Mutating a minibinder against a PH domain-containing protein

The starting design is a 74-residue helical minibinder that lies with helices 1 and 3 against its target, a PH domain-containing protein from Actinomycetes. All structures and effects described here are computed predictions, judged at the binding interface, and none is measured.

Target sequence: MAKIPEGLRGDLAEAVTQENSLWGPKKSLVVASGALRDDERVLAATTTFRKQGNVNQQGALIVTDQRLLFVHARAFASATEEIPLANISGVIDRKGLLQGAIVVTGAGGITTSFTNITKDRVGPVMEAIRSHLRVAGSATVAPAAAGPDSADQIRKLAELRDASILTEEEFTAKKRQILGL

Starting design: SAEERADEVLAKMADTNELRDEKLEVGVTPAEKREIIRLYHEYVRLSRQSDDEDLHDFARYFIRLFRRFMALTA

Predicted complex (target, then binder):
């Protein structure tokens, strides 16, 4: 397990300590800590991949009460991207078998995808985003979709179980997840 | 540089995983399995050419992900 860097801003350190699947976030977290504003509060953090257009970068996604902040940092290069919460017109999540994704729609209909998020982190990150959207739950948030074909997803899961790729226990657990049970 | 190439391999692995995850495809063809293993070994090789601890931590994460994947396809 990667150690969390010392000296991170307290709220960021707390958010990251609750992350139980850390992979390669150290430099990105240090850069993110320095980019946070004094009047900004960290609500959640996770490691992810940011996809927009032809760009696909590994990094840390930090959800604050003002914006989504994504940092990719290596020894000799860093990139920081932000999406102010006020600019978000929609947000949806997708949960797969092992991981999930969050898709954010901003100004002009431009989407940014945060993919390969550890499965149990998608919910907390989505809740952090939705709870602080500027127009308090009434105008700008698309509801989380159930996935574009729950019955089809269950059919595919059953095929995987029948092929002995999933155990019965794994099949039942995933089926409940898709059905919201 | 090895770091930039390692990040390119990471992006390919993430894309491959997202496409399969979106389709709820746990099983893989033999060709897909060989490509996933090739990408993993290439990443490990590139990451070892760098002192960047984050790249090394990601290699350890990938090994655990592959163990889960192999158990599901066994």
């Amino acid at each position: 397990m990667a150690k969390i860097p010392e000296g991170l801003r307290g709220d960021l350190a707390e958010a990251v300590t609750q992350e139980n699947s850390l992979w390669g976030p150290k430099k990105s977290l240090v850069v993110a800590s320095g980019a946070l504003r004094d009047d900004e509060r960290v609500l959640a953090a996770t490691t992810t991949f940011r996809k927009q257009g032809n760009v696909n970068q590994q990094g840390a996604l930090i959800v604050t009460d003002q914006r989504l902040l994504f940092v990719h940092a290596r020894a000799f290069a860093s990139a920081t991207e932000e999406i102010p919460l006020a600019n978000i017109s929609g947000v949806i999540d997708r949960k797969g078998l092992l991981q999930g994704a969050i898709v954010v729609t901003g100004a002009g209909g431009i989407t940014t995808s945060f993919t390969n998020i550890t499965k149990d982190r998608v919910g907390p990150v989505m809740e952090a985003i939705r709870s602080h959207l500027r127009v308090a739950g009434s105008a700008t948030v698309a509801p989380a979709a159930a996935g574009p074909d729950s019955a089809d997803q269950i059919r595919k899961l059953a095929e995987l179980r029948d092929a002995s790729i999933l155990t019965e226990e794994e099949f039942t657990a995933k089926k409940r997840q898709i059905l919201g049970l | 540089s090895a770091e930039e190439r390692a990040d390119e391999v990471l992006a390919k692995m993430a894309d491959t995983n997202e496409l399969r995850d979106e389709k709820l495809e746990v099983g893989v063809t033999p060709a897909e399995k060989r490509e996933i293993i090739r990408l993993y070994h290439e990443y490990v090789r590139l990451s070892r050419q760098s002192d960047d601890e984050d790249l090394h931590d990601f290699a350890r994460y990938f090994i655990r992900l592959f163990r889960r994947f192999m158990a599901l396809t066994a």

On helix 1, binder L10 and A14 rest on target F49, while binder D7 forms a salt bridge with target R74, and D15 and E18 with target K51. Binder D21 hydrogen-bonds to the loop backbone at target L97 and L98. Helix 3 lies along the target loop that runs from W23 into K26. Each variant is compared with the template, the best design up to that point.

1. Binder F58, in helix 3, packs against target W23. Is the F58L variant a stronger or weaker binder than the template? Result: Much stronger, by prediction. L58 keeps W23 and also reaches target G24 and Q58. Binder N17 gains a hydrogen bond to target N116, D57 gains one to the G24 backbone, and F62 meets target F49. The smaller, still hydrophobic side chain probably lets the helix seat better. F58L joins the template.

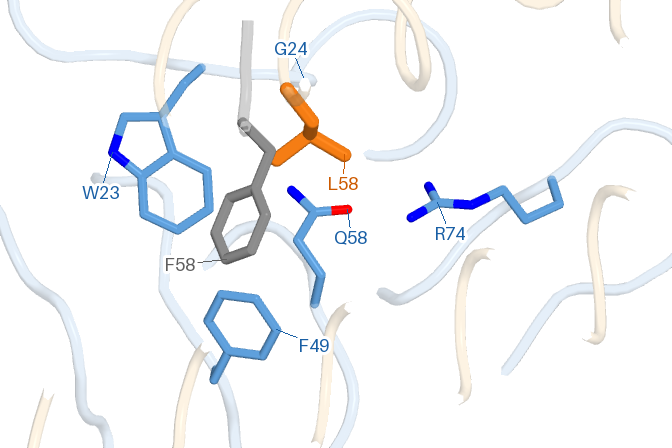
F58L near target W23, G24 and Q58, with the old side chain in gray, the new one in orange and target residues in blue. Here and below, any dashes link polar atoms that lie close in one sampled model; the discussion ignores those that don't recur across predictions.

2. Binder Y61, in helix 3, lies against target W23 and hydrogen-bonds to it and to Q99. What does Y61W do to recognition of the target? Result: Predicted recognition suffers. W61 touches target W23 and N116 without those hydrogen bonds, the pose shifts, and binder L58 leaves target G24. The larger ring may be hard to accommodate here. The template keeps Y61.

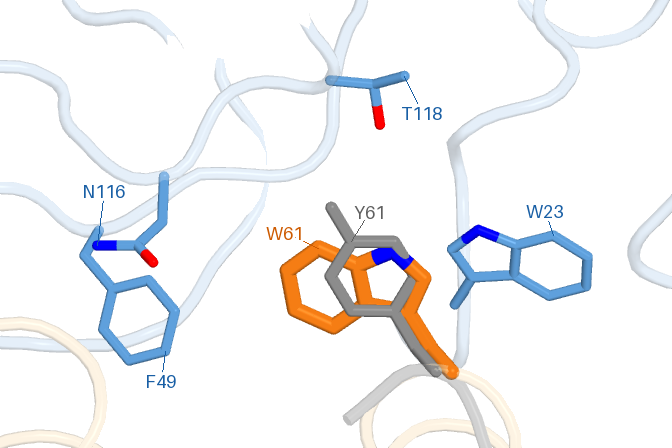
Y61W near target W23 and N116, with the old binder laid onto the new pose.

3. Binder E42, in helix 2, has no lasting contact with the target. Would the E42K variant bind more weakly than the template, or more strongly? Result: Far more weakly, the prediction suggests. The variant cannot be placed on the target with confidence, so contacts offer no explanation. Reversing the charge might unsettle the binder's own helices, but that is conjecture. E42 stays.

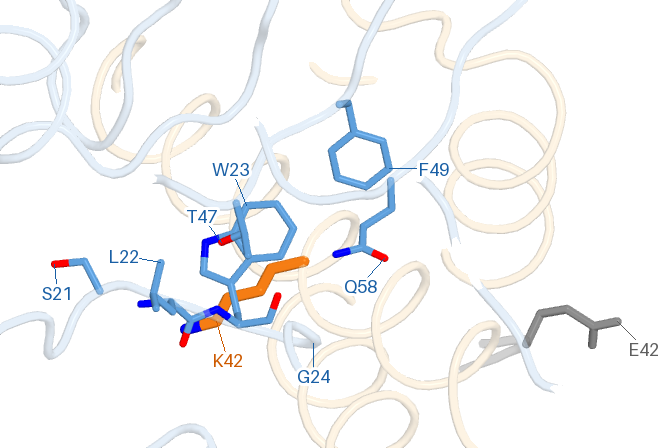
E42K laid onto the earlier design's pose, with target W23, G24 and F49.

4. Binder D57, in helix 3, touches target G24 and hydrogen-bonds to its backbone. How would D57F change the interaction? Result: It is predicted to weaken it greatly. F57 lies against target L22, G24, P25 and T47, and the pose shifts. Binder L58 loses target W23 and G24, and N17 loses its bond to target N116. This particular ring placement seems to displace more useful contacts than it adds. D57 stays.

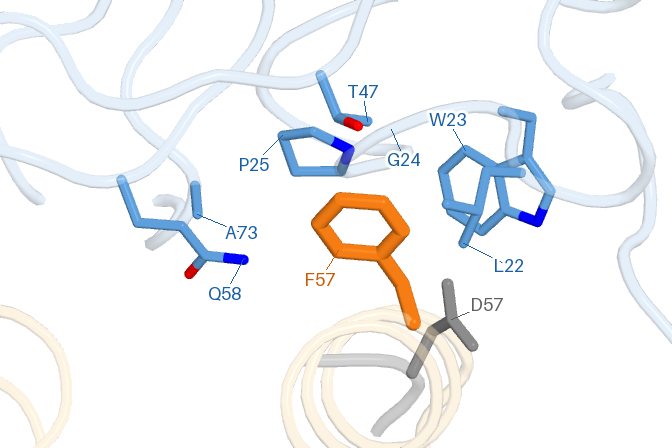
D57F with target L22, G24, P25 and T47.

5. Binder R20, in helix 1, has no steady partner on the target. Is R20M a stronger or weaker binder than the template? Result: Stronger, as modelled. M20 packs against target L98, a loop leucine that plausibly suits a flexible, nonpolar neighbor better than a charged one. The pose shifts, bringing binder E3 to target R74 and A75, and D7 to target H72. Binder A11 loses its backbone hydrogen bond to target N56, D52 its salt bridge to target K27, and D54 its contact with target G24. The template now carries F58L and R20M.

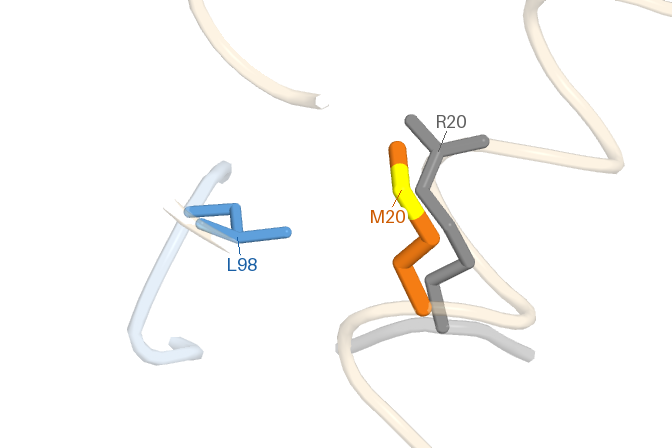
R20M beside target L98.

6. Binder E53, in helix 3, forms a salt bridge with target K26. How does E53T affect recognition? Result: Predicted recognition looks essentially the same. T53 has no lasting target contact, so the bridge appears dispensable, as ion pairs exposed to water often are. The template is unchanged.

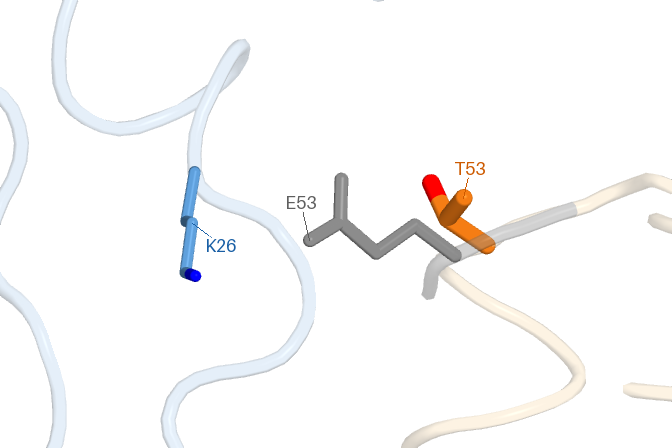
E53T beside target K26.

7. In the current template, binder Y61 rests on target W23 and T118. Would Y61L bind more weakly or more strongly? Result: Probably neither; the predictions are roughly equal. L61 only grazes target Q99. Binder A11, N17 and D57 gain contacts with target N56, Q99 and G24, respectively, while L10 leaves target Q58 and D21 loses a hydrogen bond to Q99. These changes may balance out. Position 61 seems to tolerate shrinking better than growing, and Y61 stays.

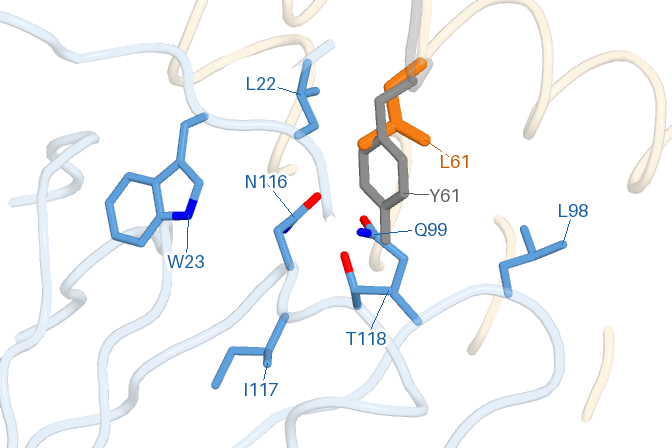
Y61L with target W23, Q99 and T118.

8. Binder D54, early in helix 3, touches target P25 and forms a salt bridge with R74. How would D54P change the interaction? Result: It likely wouldn't, by prediction. P54 sits against target G24 and P25, and binder A11 regains its backbone bond to target N56. Proline is often tolerated in a helix's first turn, and these contacts may offset the lost bridge. D54 stays.

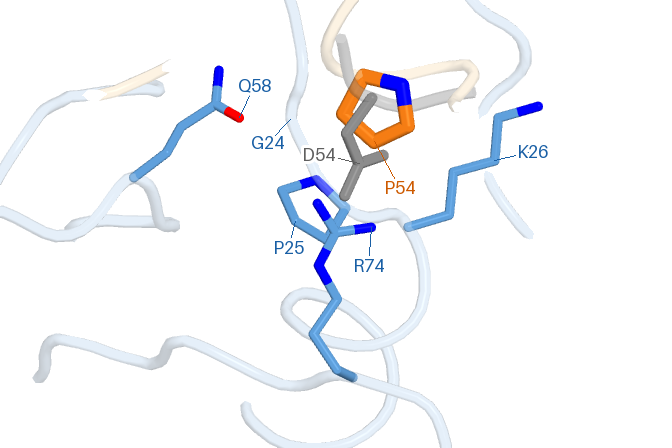
D54P with target G24, P25 and R74.

9. Binder R68, in helix 3, leans on target L98. Is R68M a stronger or weaker binder than the template? Result: Weaker, as computed. M68 keeps L98 and adds target L160. Binder E3, E4 and A11 gain contacts with target A75, R74 and N56, respectively, but D52 and D54 lose their salt bridges to R74. That distant loss may outweigh the extra hydrophobic contact. R68 stays.

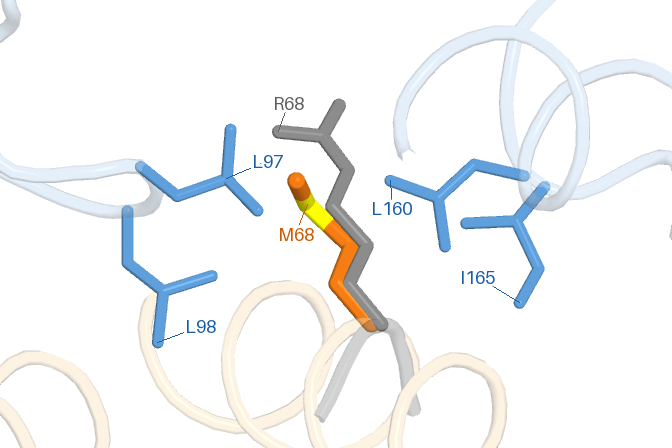
R68M near target L97, L98 and L160, with the old binder laid onto the new pose.

10. Binder D54 still lies on target P25 and pairs with R74. What does D54T do to recognition? Result: Modelled recognition is about the same. Like proline, T54 meets target G24 and P25, and the bond from binder A11 to target N56 returns. A compact side chain seems sufficient here, with or without a charge. The template is unchanged.

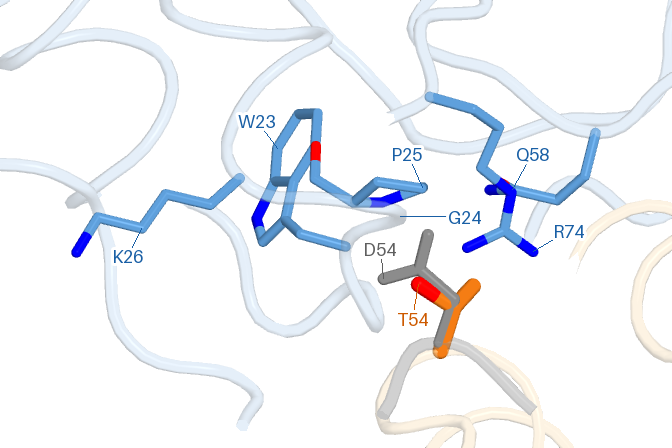
D54T with target G24, P25 and R74.

11. Binder D57 now rests against target W23. Would D57Y bind more weakly than the template, or more strongly? Result: Probably neither; predicted binding is roughly equal. Y57 touches target A2 and G24. Because a ring is tolerated here, bulk or loss of charge alone cannot explain D57F. The different ring placement or the different template may matter. D57 stays.

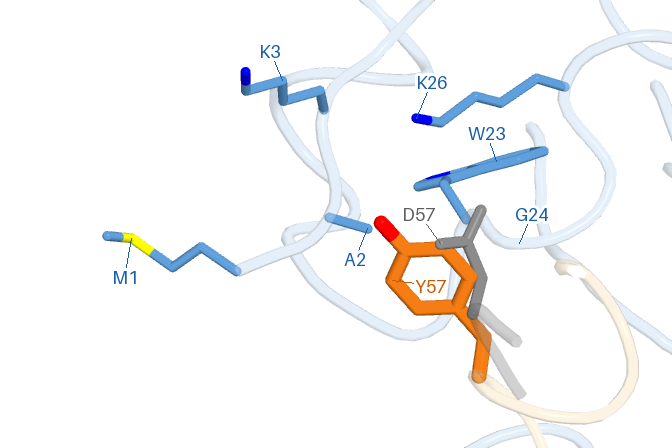
D57Y with target A2, W23 and G24.

12. Binder A14, in helix 1, sits on target F49, and its backbone hydrogen-bonds to N116. How would A14S change the interaction? Result: It is expected to weaken it. S14 keeps both contacts and adds a hydrogen bond to N116, and binder E3, A11 and D54 gain contacts too. However, binder L58 leaves target F49, and D52 and D54 lose target R74. A hydroxyl may fit poorly beside the phenyl ring, disturbing the surrounding packing. A14 stays.

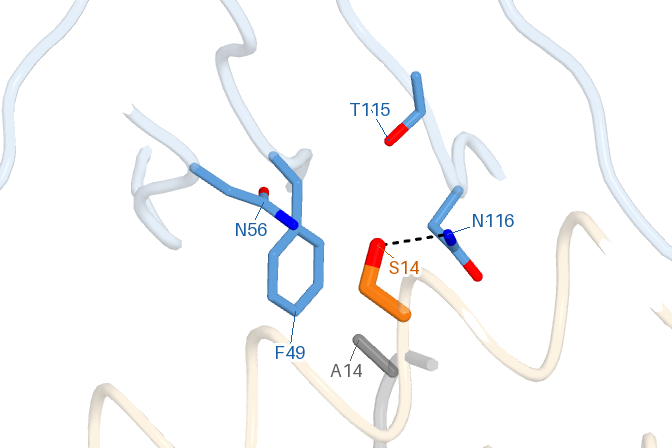
A14S with target F49 and N116.

13. Binder R60, in helix 3, only brushes target A2. Is R60Q a stronger or weaker binder than the template? Result: Neither; it is predicted to be about on par. Q60 has no steady target partner, and there was apparently little to lose at this edge of the interface. R60 stays.

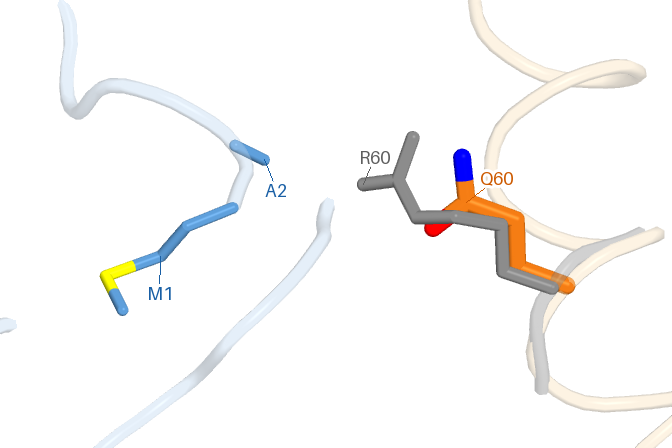
R60Q with target M1 and A2.

14. Binder D52, in the loop before helix 3, forms a salt bridge with target R74. How does D52V affect recognition? Result: Recognition suffers in the prediction. V52 makes no lasting target contact, and the binder takes a different pose. Valine cannot pair with arginine and may also reshape the loop, so the aspartate probably helps position the binder. D52 stays.

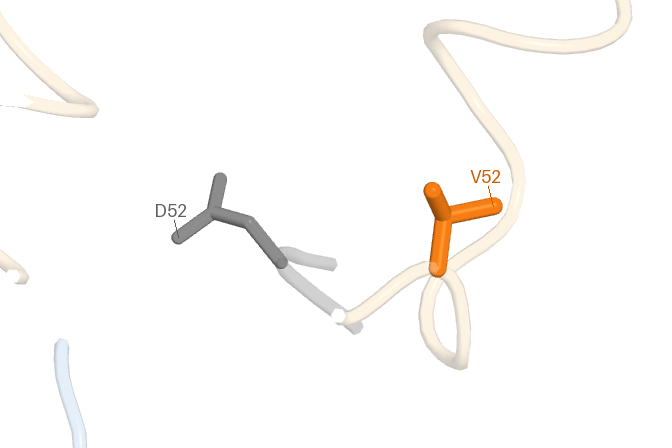
D52V with the old binder laid onto the new pose and no target residue close enough to draw.

15. Binder D15, in helix 1, forms a salt bridge with target K51 and a hydrogen bond with N56. Would D15V bind more weakly or more strongly? Result: Probably neither, with the two computed as roughly equal. V15 just skims N56. Binder E18 also pairs with target K51 in the template, which may make D15 redundant. The template is unchanged.

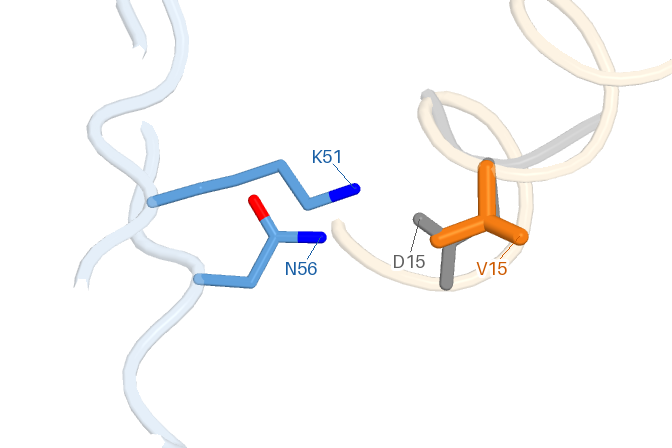
D15V with target K51 and N56.

16. Binder L24, in helix 1, packs against target L97 and L98. How would L24V change the interaction? Result: It would weaken it greatly, according to the prediction. V24 reaches only L97. Binder L58 trades target F49 for Q58, D54 trades target R74 for K27, and D52 loses R74, though A11 regains its bond to target N56. Valine is shorter and less suited to helices, and probably cannot hold the leucine pair. L24 stays.

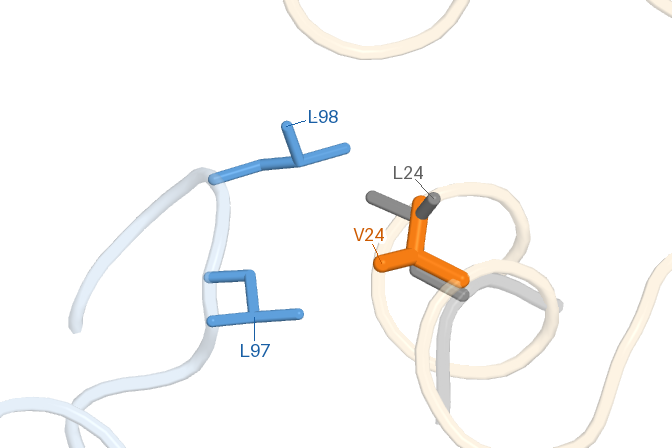
L24V near target L97 and L98, with the old binder laid onto the new pose.

17. Binder D57 remains against target W23. Is D57E a stronger or weaker binder than the template? Result: Neither, about on par as modelled. The longer E57 forms a salt bridge with target K26. As at binder position 53, pairing with this lysine seems to count for little. D57 stays.

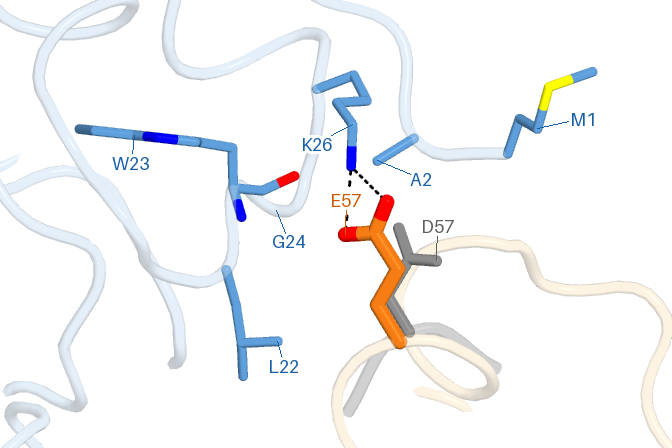
D57E with target W23 and K26.

18. Binder E8, in helix 1, has no stable target contact. What does E8R do to recognition? Result: Predicted recognition is essentially unchanged. R8 finds no partner either, probably because it faces solvent. Binder Y61 and L65 gain contacts with target Q99, while D21 loses a hydrogen bond to it. E8 stays.

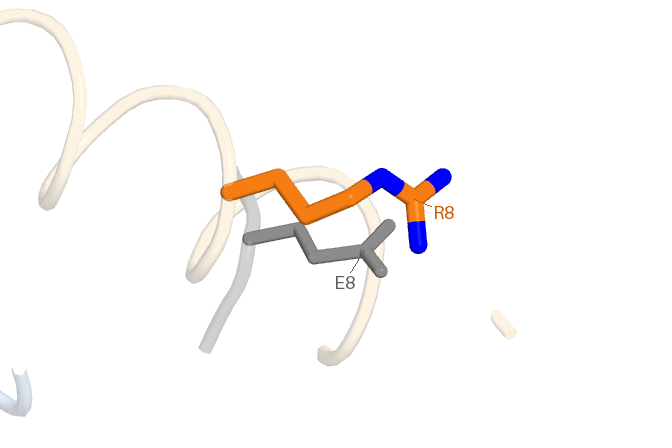
E8R, with no target residue close enough to draw.

The best design overall is the template carrying F58L and R20M. It is predicted to bind far better than the starting design, and its interface is modelled with confidence.

Final design: SAEERADEVLAKMADTNELMDEKLEVGVTPAEKREIIRLYHEYVRLSRQSDDEDLHDLARYFIRLFRRFMALTA

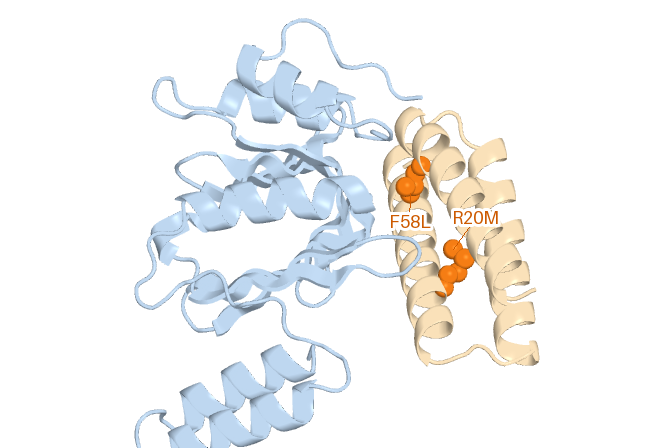
The whole final complex, with the target in pale blue, the binder in pale orange and the side chains that differ from the start as orange spheres.

The predictions favor well-fitted nonpolar side chains on two target patches. At target W23 and F49, they favor leucine over phenylalanine at binder position 58 and alanine over serine at 14. At target L97 and L98, they favor methionine at binder position 20 and the full reach of leucine at 24. Binder D21 also grips this loop's backbone, although no variant tests it.

Among charged binder residues, the predictions favor keeping D52 opposite target R74, along with R68 and, for reasons the contacts leave open, E42. The salt bridges from binder positions 15, 53 and 54 each appear dispensable, and positions 8 and 60 tolerate the changes tried. The predictions disfavor tryptophan at binder position 61 and, on the template where it is tried, phenylalanine at 57. More generally, they argue against adding a local contact at the cost of the packing around target W23 and F49 or the pairing of binder D52 with target R74.